Q: How can a nanobody grip a surface that mixes acidic and basic side chains with exposed backbone and small hydrophobic patches? The target is an Lrp/AsnC family transcriptional regulator from Pseudomonadota.

Target: MDDLDRKLIAQLRLDGRMPVAMLAAKLDVSRGTIQKRLDKLINSNAIRGFTVRTREEIDTNILRAMMNIKTSGKKPAAIIKALNGLPEVVALYTTNGVWDYVAELRAETLADFDRVLREVRSIDGVATTETSLLLGSV

Starting nanobody: DVQLQASGGGSVQAGGSLRLSCVASQNVDDFLYIGWYRQVPGSQRERVALIKGDKPTYAGSVEGRFTISRDNAKNSIYLQMNNLKPEDSAVYYCRAVDDRAYWGQGTQVTVSS

Here is the predicted structure of the unmutated complex.
Amino acid sequence: MDDLDRKLIAQLRLDGRMPVAMLAAKLDVSRGTIQKRLDKLINSNAIRGFTVRTREEIDTNILRAMMNIKTSGKKPAAIIKALNGLPEVVALYTTNGVWDYVAELRAETLADFDRVLREVRSIDGVATTETSLLLGSV
Amino acid sequence: DVQLQASGGGSVQAGGSLRLSCVASQNVDDFLYIGWYRQVPGSQRERVALIKGDKPTYAGSVEGRFTISRDNAKNSIYLQMNNLKPEDSAVYYCRAVDDRAYWGQGTQVTVSS
Repeated sequence: MDDLDRKLIAQLRLDGRMPVAMLAAKLDVSRGTIQKRLDKLINSNAIRGFTVRTREEIDTNILRAMMNIKTSGKKPAAIIKALNGLPEVVALYTTNGVWDYVAELRAETLADFDRVLREVRSIDGVATTETSLLLGSV
Repeated sequence: DVQLQASGGGSVQAGGSLRLSCVASQNVDDFLYIGWYRQVPGSQRERVALIKGDKPTYAGSVEGRFTISRDNAKNSIYLQMNNLKPEDSAVYYCRAVDDRAYWGQGTQVTVSS
């Protein structure tokens, strides 16, 4: 993946429907070059697809949260496996602060969210959690 | 725009088996998780079994009796229900979750004693 490919992807992240002619103009290359690169990126699965973002969440009752996790420092592979095994864990990140991990959570109900909190706290090696329920985007 | 088609329900005697199928309109890997829920009339829908990647999760009441599996080539998941009990009688729904949640149509399971 070269610099042109990165710039092309960056533009498509901002506007996935940008016409080939406009992409060519913005990136200072021919339309043929843009089409060839786009086809290559799609065919190679470097671009897996396109989606829409809506101003409103049309989804019914999905709760979103970020959970900070502090561990005892032992057996991180086992802890990571247990966390990633939970259906509600969308993504798990290591951090460079007072917390060891941050988990992004999605839960269908408040009851599911409460169960996930208890399950995380029950993982051997998890010491402390702090969870922020995400109420909306700004 | 996501469609989930559930099938395989029916009537069976207690102790019997049924296999439910759910076909998605897209690759099962595109979801955060996908699985089965059930509803008895007058009650809330309850989670029965889910699969995330290769990892299944089961409700305690069905663990050891039900097995969820997937076939990515067919965009499908399955629920093998063994040793069925009258309390397993319900409408079973396929549900997929990513940034949004999707329901399939229900399929009736009836277990007579």

A: It needs complementary charges, hydrogen bonds and a close fit. Initially, binder Y33, Y37, R47 and R95 surround target E108, CDR2 covers the loop around target P87, and CDR3 reaches target R106. Numbering is sequential, not an antibody scheme. All structures and outcomes here are computed, not measured in a laboratory.

Q: The first trial makes K55->N and A101->G in the binder. What happens?

A: The pair is predicted to improve binding. Position 55 in CDR2 goes from resting against target G85 to brushing N84 and G85. In CDR3, glycine gives up alanine's packing with target I62 and grazes D59, T60 and I62. These lighter contacts do not explain the gain. Both substitutions enter the incumbent, the best design so far.

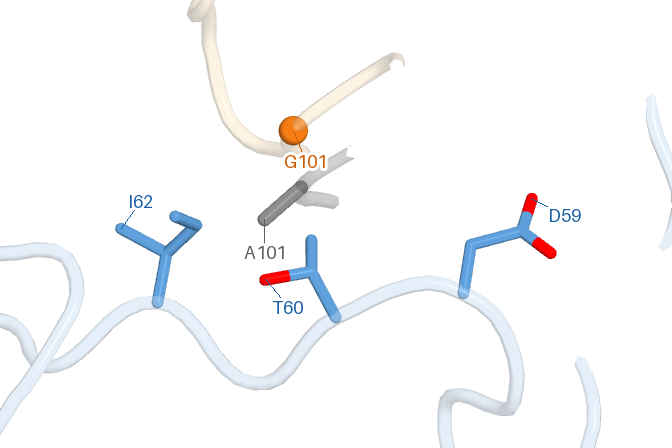
Position 101 in A101->G near target D59, T60 and I62, with old side chains gray, new ones orange and target residues blue. In every panel, a dashed line is a polar contact in that particular model; the text follows the consensus of the predictions, so the two can differ.

Q: What about T57->R in CDR2 with D99->I in CDR3?

A: Computed binding goes down. Threonine only skims target G85 and P87, whereas arginine lies against P87 and pairs with E119, but approaches the like-charged R115. Isoleucine rests on target R106, which aspartate only brushes. Repulsion and the lost acid may outweigh the added contact.

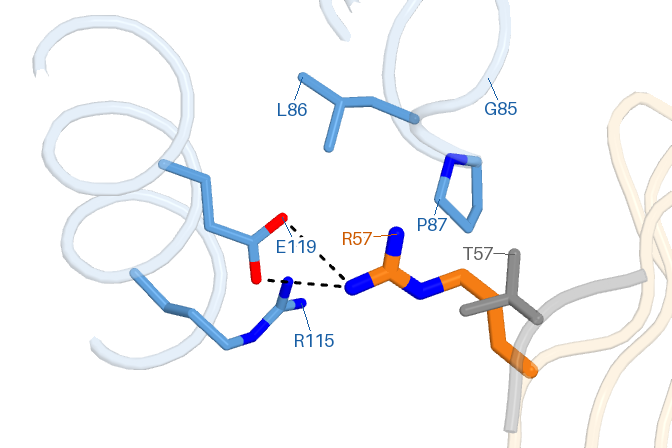
T57->R with target P87, R115 and E119.

Q: And T57->R with Y33->L in CDR1?

A: This is predicted to be strongly deleterious, and the complex cannot be modelled reliably. Binder Y33 lies against target P87 and E108 and hydrogen-bonds to E108, a bond leucine's side chain cannot make. Since R57 allows a defined complex in the previous trial, suspicion falls on leucine.

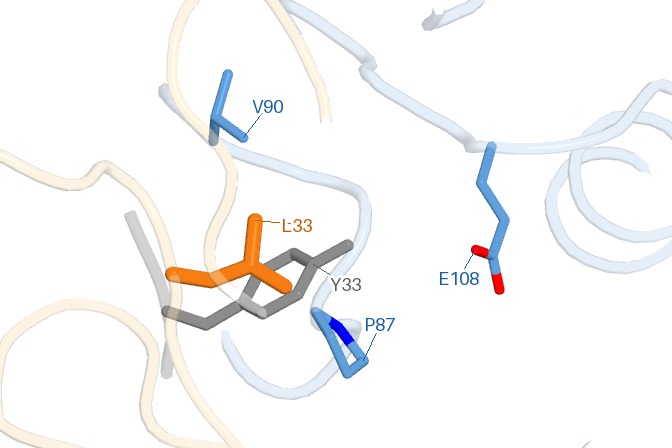
Y33->L with target P87, V90 and E108.

Q: Suppose Y33->L accompanies V97->I in CDR3?

A: Computed binding drops sharply, with no dependable structure. Binder V97 touches target E108, and isoleucine adds just one carbon. Losing the tyrosine's ring and hydroxyl seems the likelier cause.

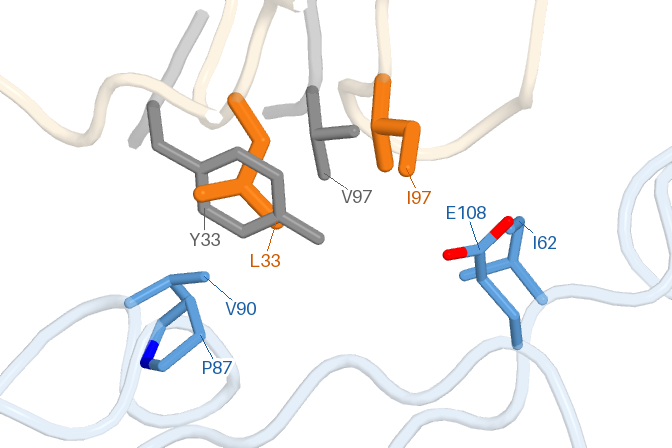
Y33->L and V97->I with target I62, P87, V90 and E108.

Q: How do Y33->I and D98->I fare?

A: The variant is predicted to bind much more weakly, and its placement is uncertain. Isoleucine also lacks a donor for target E108. In CDR3, D98 makes a backbone hydrogen bond to target R106, and removing its negative charge near that arginine may add to the cost.

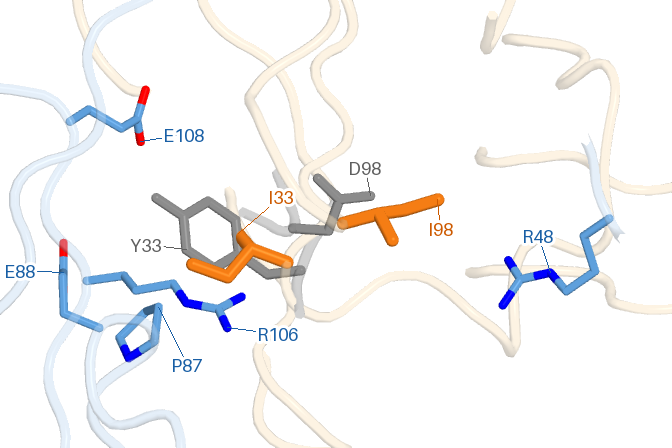
Y33->I and D98->I, overlaid on the incumbent's pose, with target P87, R106 and E108.

Q: What do P56->T in CDR2 and D99->N do?

A: They are predicted to be very harmful, leaving no trustworthy arrangement. Binder P56 has no steady target contact and D99 only skims target I62 and R106, so contacts explain little. Proline may help shape the loop.

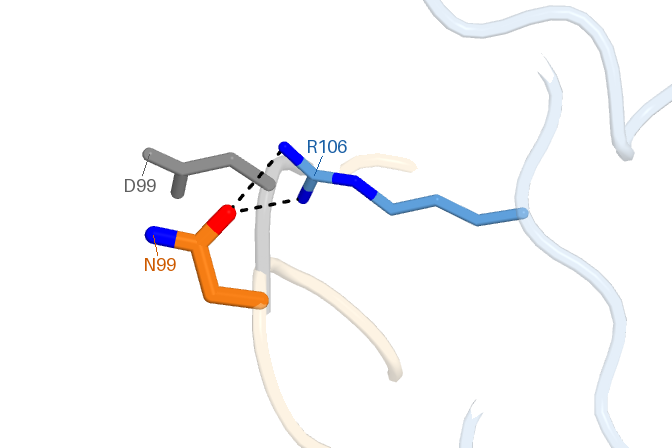
D99->N with target R106.

Q: And L50->F in CDR2 with G101->H?

A: Computed binding falls steeply, and the docking is unresolved. Binder L50 sits against target P87, while G101 lies close to the loop carrying target D59 and I62. Either new ring could crowd its surroundings.

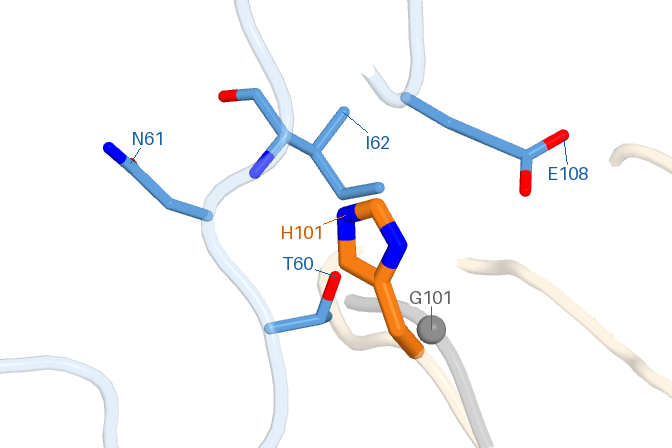
G101->H, overlaid on the incumbent's pose, with target T60, N61, I62 and E108.

Q: What follows from K52->T in CDR2 and D99->E?

A: They are predicted to impair binding severely, with no reliable complex. Binder K52 lies across target P87 and hydrogen-bonds to the backbone of N84, L86 and V89. Threonine is probably too short to replace it, though the longer acid at 99 may contribute too.

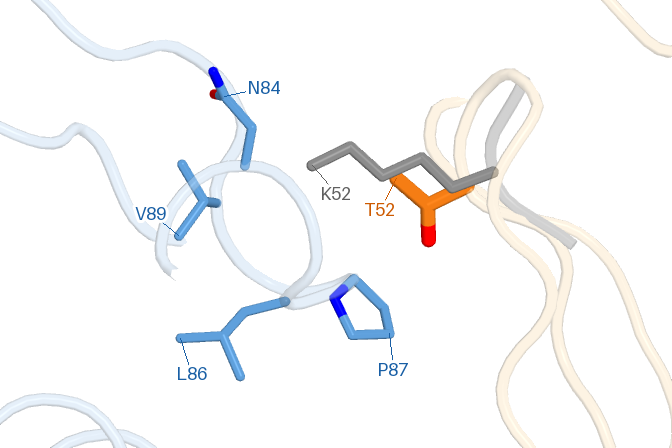
K52->T, overlaid on the incumbent's pose, with target N84, L86, P87 and V89.

Q: How about R95->K and V97->I, both in CDR3?

A: This design is predicted to bind much more tightly. Arginine forms a salt bridge with target E108, while lysine touches and pairs with both D59 and E108. Isoleucine keeps valine's contact with E108, and binder R100 and Y102 now settle against target I58. Lysine's compact charged tip may fit better between the acids, though the credit belongs to the pair. Both join the incumbent.

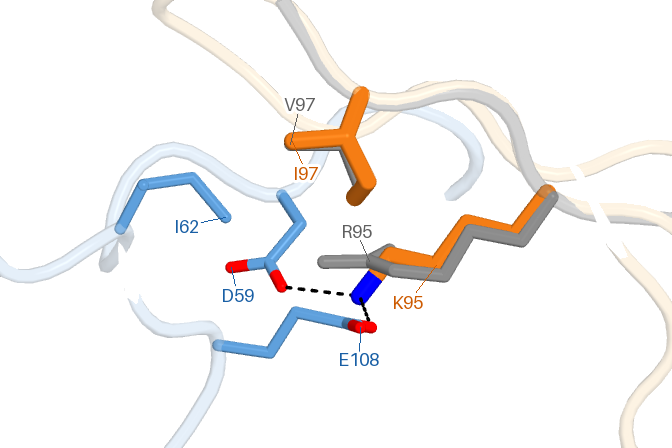
R95->K and V97->I with target D59, I62 and E108, the old binder overlaid on the new pose.

Q: From there, what do N55->D and G101->Y give?

A: Computed binding goes down heavily, and no convincing structure emerges. In the new incumbent, N55 hydrogen-bonds to the backbone of target G85, and G101 bonds backbone to backbone with target D59. Aspartate lacks asparagine's amide donor, and tyrosine may obstruct the close backbone approach.

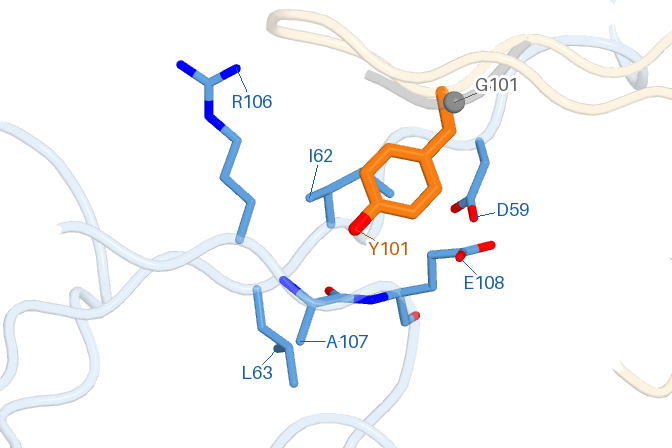
G101->Y, overlaid on the incumbent's pose, with target D59, I62, R106 and E108.

Q: And K52->W with N55->Q?

A: These are predicted to be highly deleterious, and the binder's position is unclear. Binder K52 bonds to the backbone of target L86 and V89, and N55 to that of G85. A bulky indole and a longer amide probably fit this loop poorly.

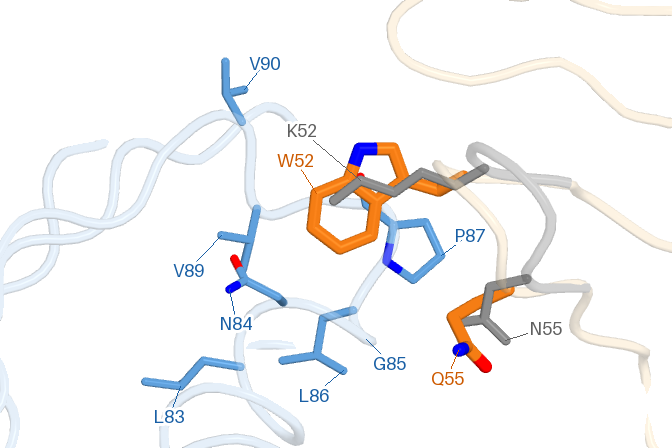
K52->W and N55->Q, overlaid on the incumbent's pose, with target G85, L86, P87 and V89.

Q: What if N55->Q comes with D98->N?

A: The variant is predicted to bind far more weakly. Glutamine merely brushes target G85 and asparagine merely brushes target R106, so the hydrogen bonds at both positions disappear. Length at 55 and charge at 98 may each matter.

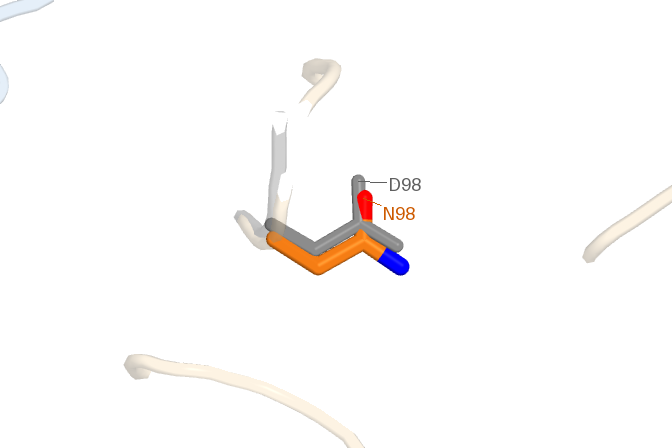
D98->N, the old binder overlaid on the new pose, with no target residue near enough to draw.

Q: What about R100->P and G101->R in CDR3?

A: They are predicted to impair binding greatly, and the model settles on no clear complex. Binder R100 rests against target I58, and G101 bonds to the backbone of D59. Proline's constraint and arginine's bulk could each distort this stretch.

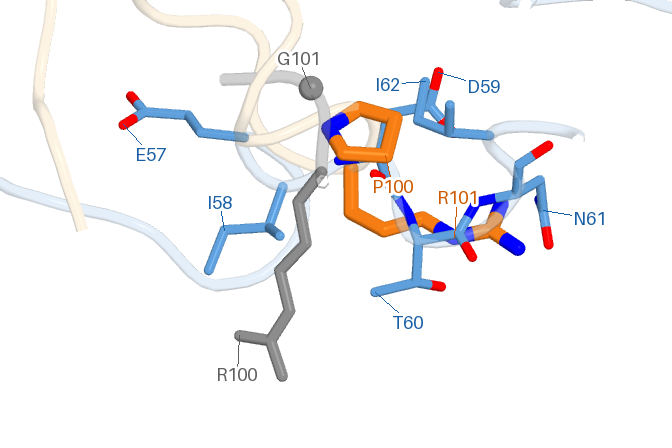
R100->P and G101->R, overlaid on the incumbent's pose, with target I58, D59 and I62.

Q: How does I97->V with D98->A turn out?

A: Computed binding is much lower, and the binder shifts. Valine still touches target E108, but alanine loses the bond to R106 and only grazes I62. Binder L32 leaves target V90, Y33 loses its packing with E108, and Y37 its hydrogen bond there. New bonds from binder T57 to target G85, and binder D99 to target T60 and N61, apparently cannot compensate.

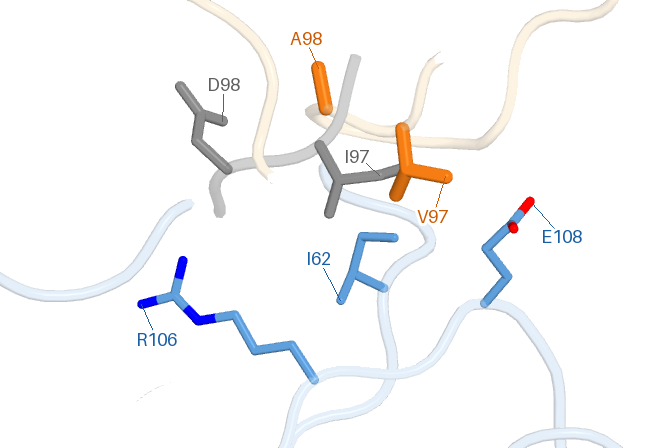
I97->V and D98->A with target I62, R106 and E108.

Q: And K95->R with D99->N?

A: The pair is predicted to be very harmful, and the binder moves. Asparagine turns a faint contact with target R106 into a hydrogen bond, but arginine pairs only with E108, losing D59. Binder R100 and Y102 leave target I58, and G101 loses its bond to D59. This suggests that lysine helps seat CDR3, although position 99 changes too.

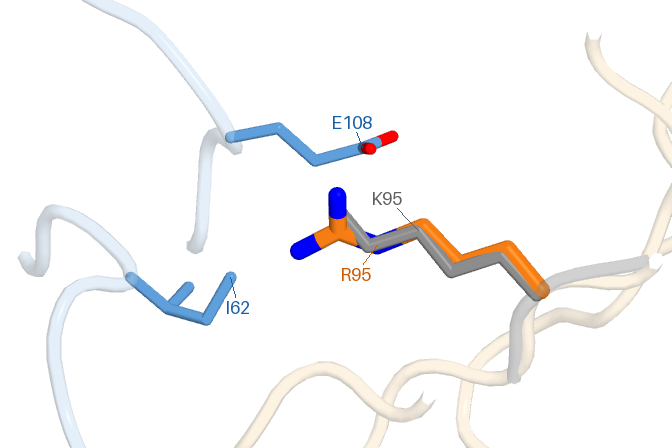
K95->R with target I62 and E108, the old binder overlaid on the new pose.

Q: What comes of L32->Y and Y33->R in CDR1?

A: Computed binding goes down. Y32 covers target V90 and R106, as leucine does. R33 keeps contact with target P87, replaces tyrosine's hydrogen bond to E108 with a salt bridge, and bonds to the backbone of P87 and R106. Binder T57 gains contact with target P87, and binder D99 pairs with R106, but D98 loses its bond there. The contacts do not clearly explain the decline.

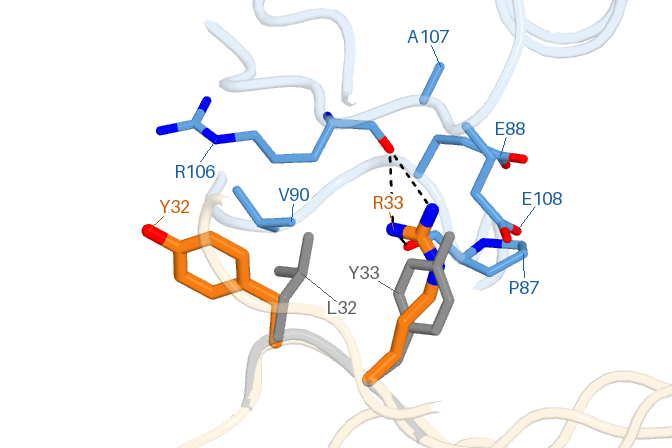
L32->Y and Y33->R with target P87, V90, R106 and E108.

Q: And D99->G with R100->K?

A: These are predicted to be strongly deleterious, with no dependable structure. Binder D99 only skims target I62 and R106, while R100 leans on I58. Glycine may loosen the loop, and lysine may cover I58 less well.

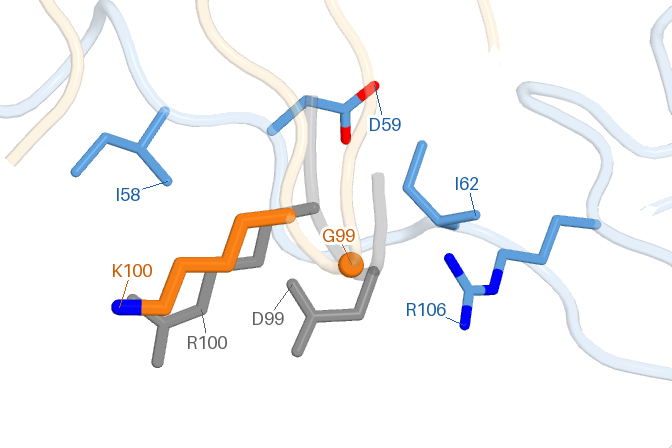
D99->G and R100->K, overlaid on the incumbent's pose, with target I58, I62 and R106.

Q: Which design is best overall?

A: The one carrying K55->N, R95->K, V97->I and A101->G. It is predicted to bind much more tightly than the start, with moderate confidence in the modelled interface.

Final sequence: DVQLQASGGGSVQAGGSLRLSCVASQNVDDFLYIGWYRQVPGSQRERVALIKGDNPTYAGSVEGRFTISRDNAKNSIYLQMNNLKPEDSAVYYCKAIDDRGYWGQGTQVTVSS

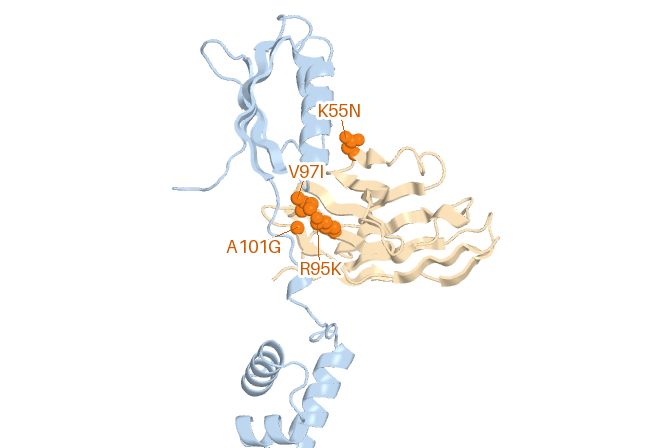
The final complex, with the target pale blue, the binder pale orange and side chains that differ from the start as orange spheres.

Q: What does this target want from a binder?

A: The predictions favor donors and positive charge around target E108, supplied by binder Y33, Y37, R47 and K95, with I97 alongside. Binder R47 also pairs with target E88 and D112, and K95 with target D59. The loop around target P87 suits binder L50 for packing, with a long lysine at 52 and a short amide at 55 for its backbone. Binder L32 covers target V90, and D98 holds target R106. Glycine at 101 appears to let CDR3 approach the target backbone while binder R100 and Y102 cover target I58.

The predictions disfavor aliphatic residues at 33, bulk at 101, and replacing K52 or D98. Every variant replacing D99 also fares worse, despite its light contact. Because all substitutions come in pairs, these preferences for single positions remain inferences.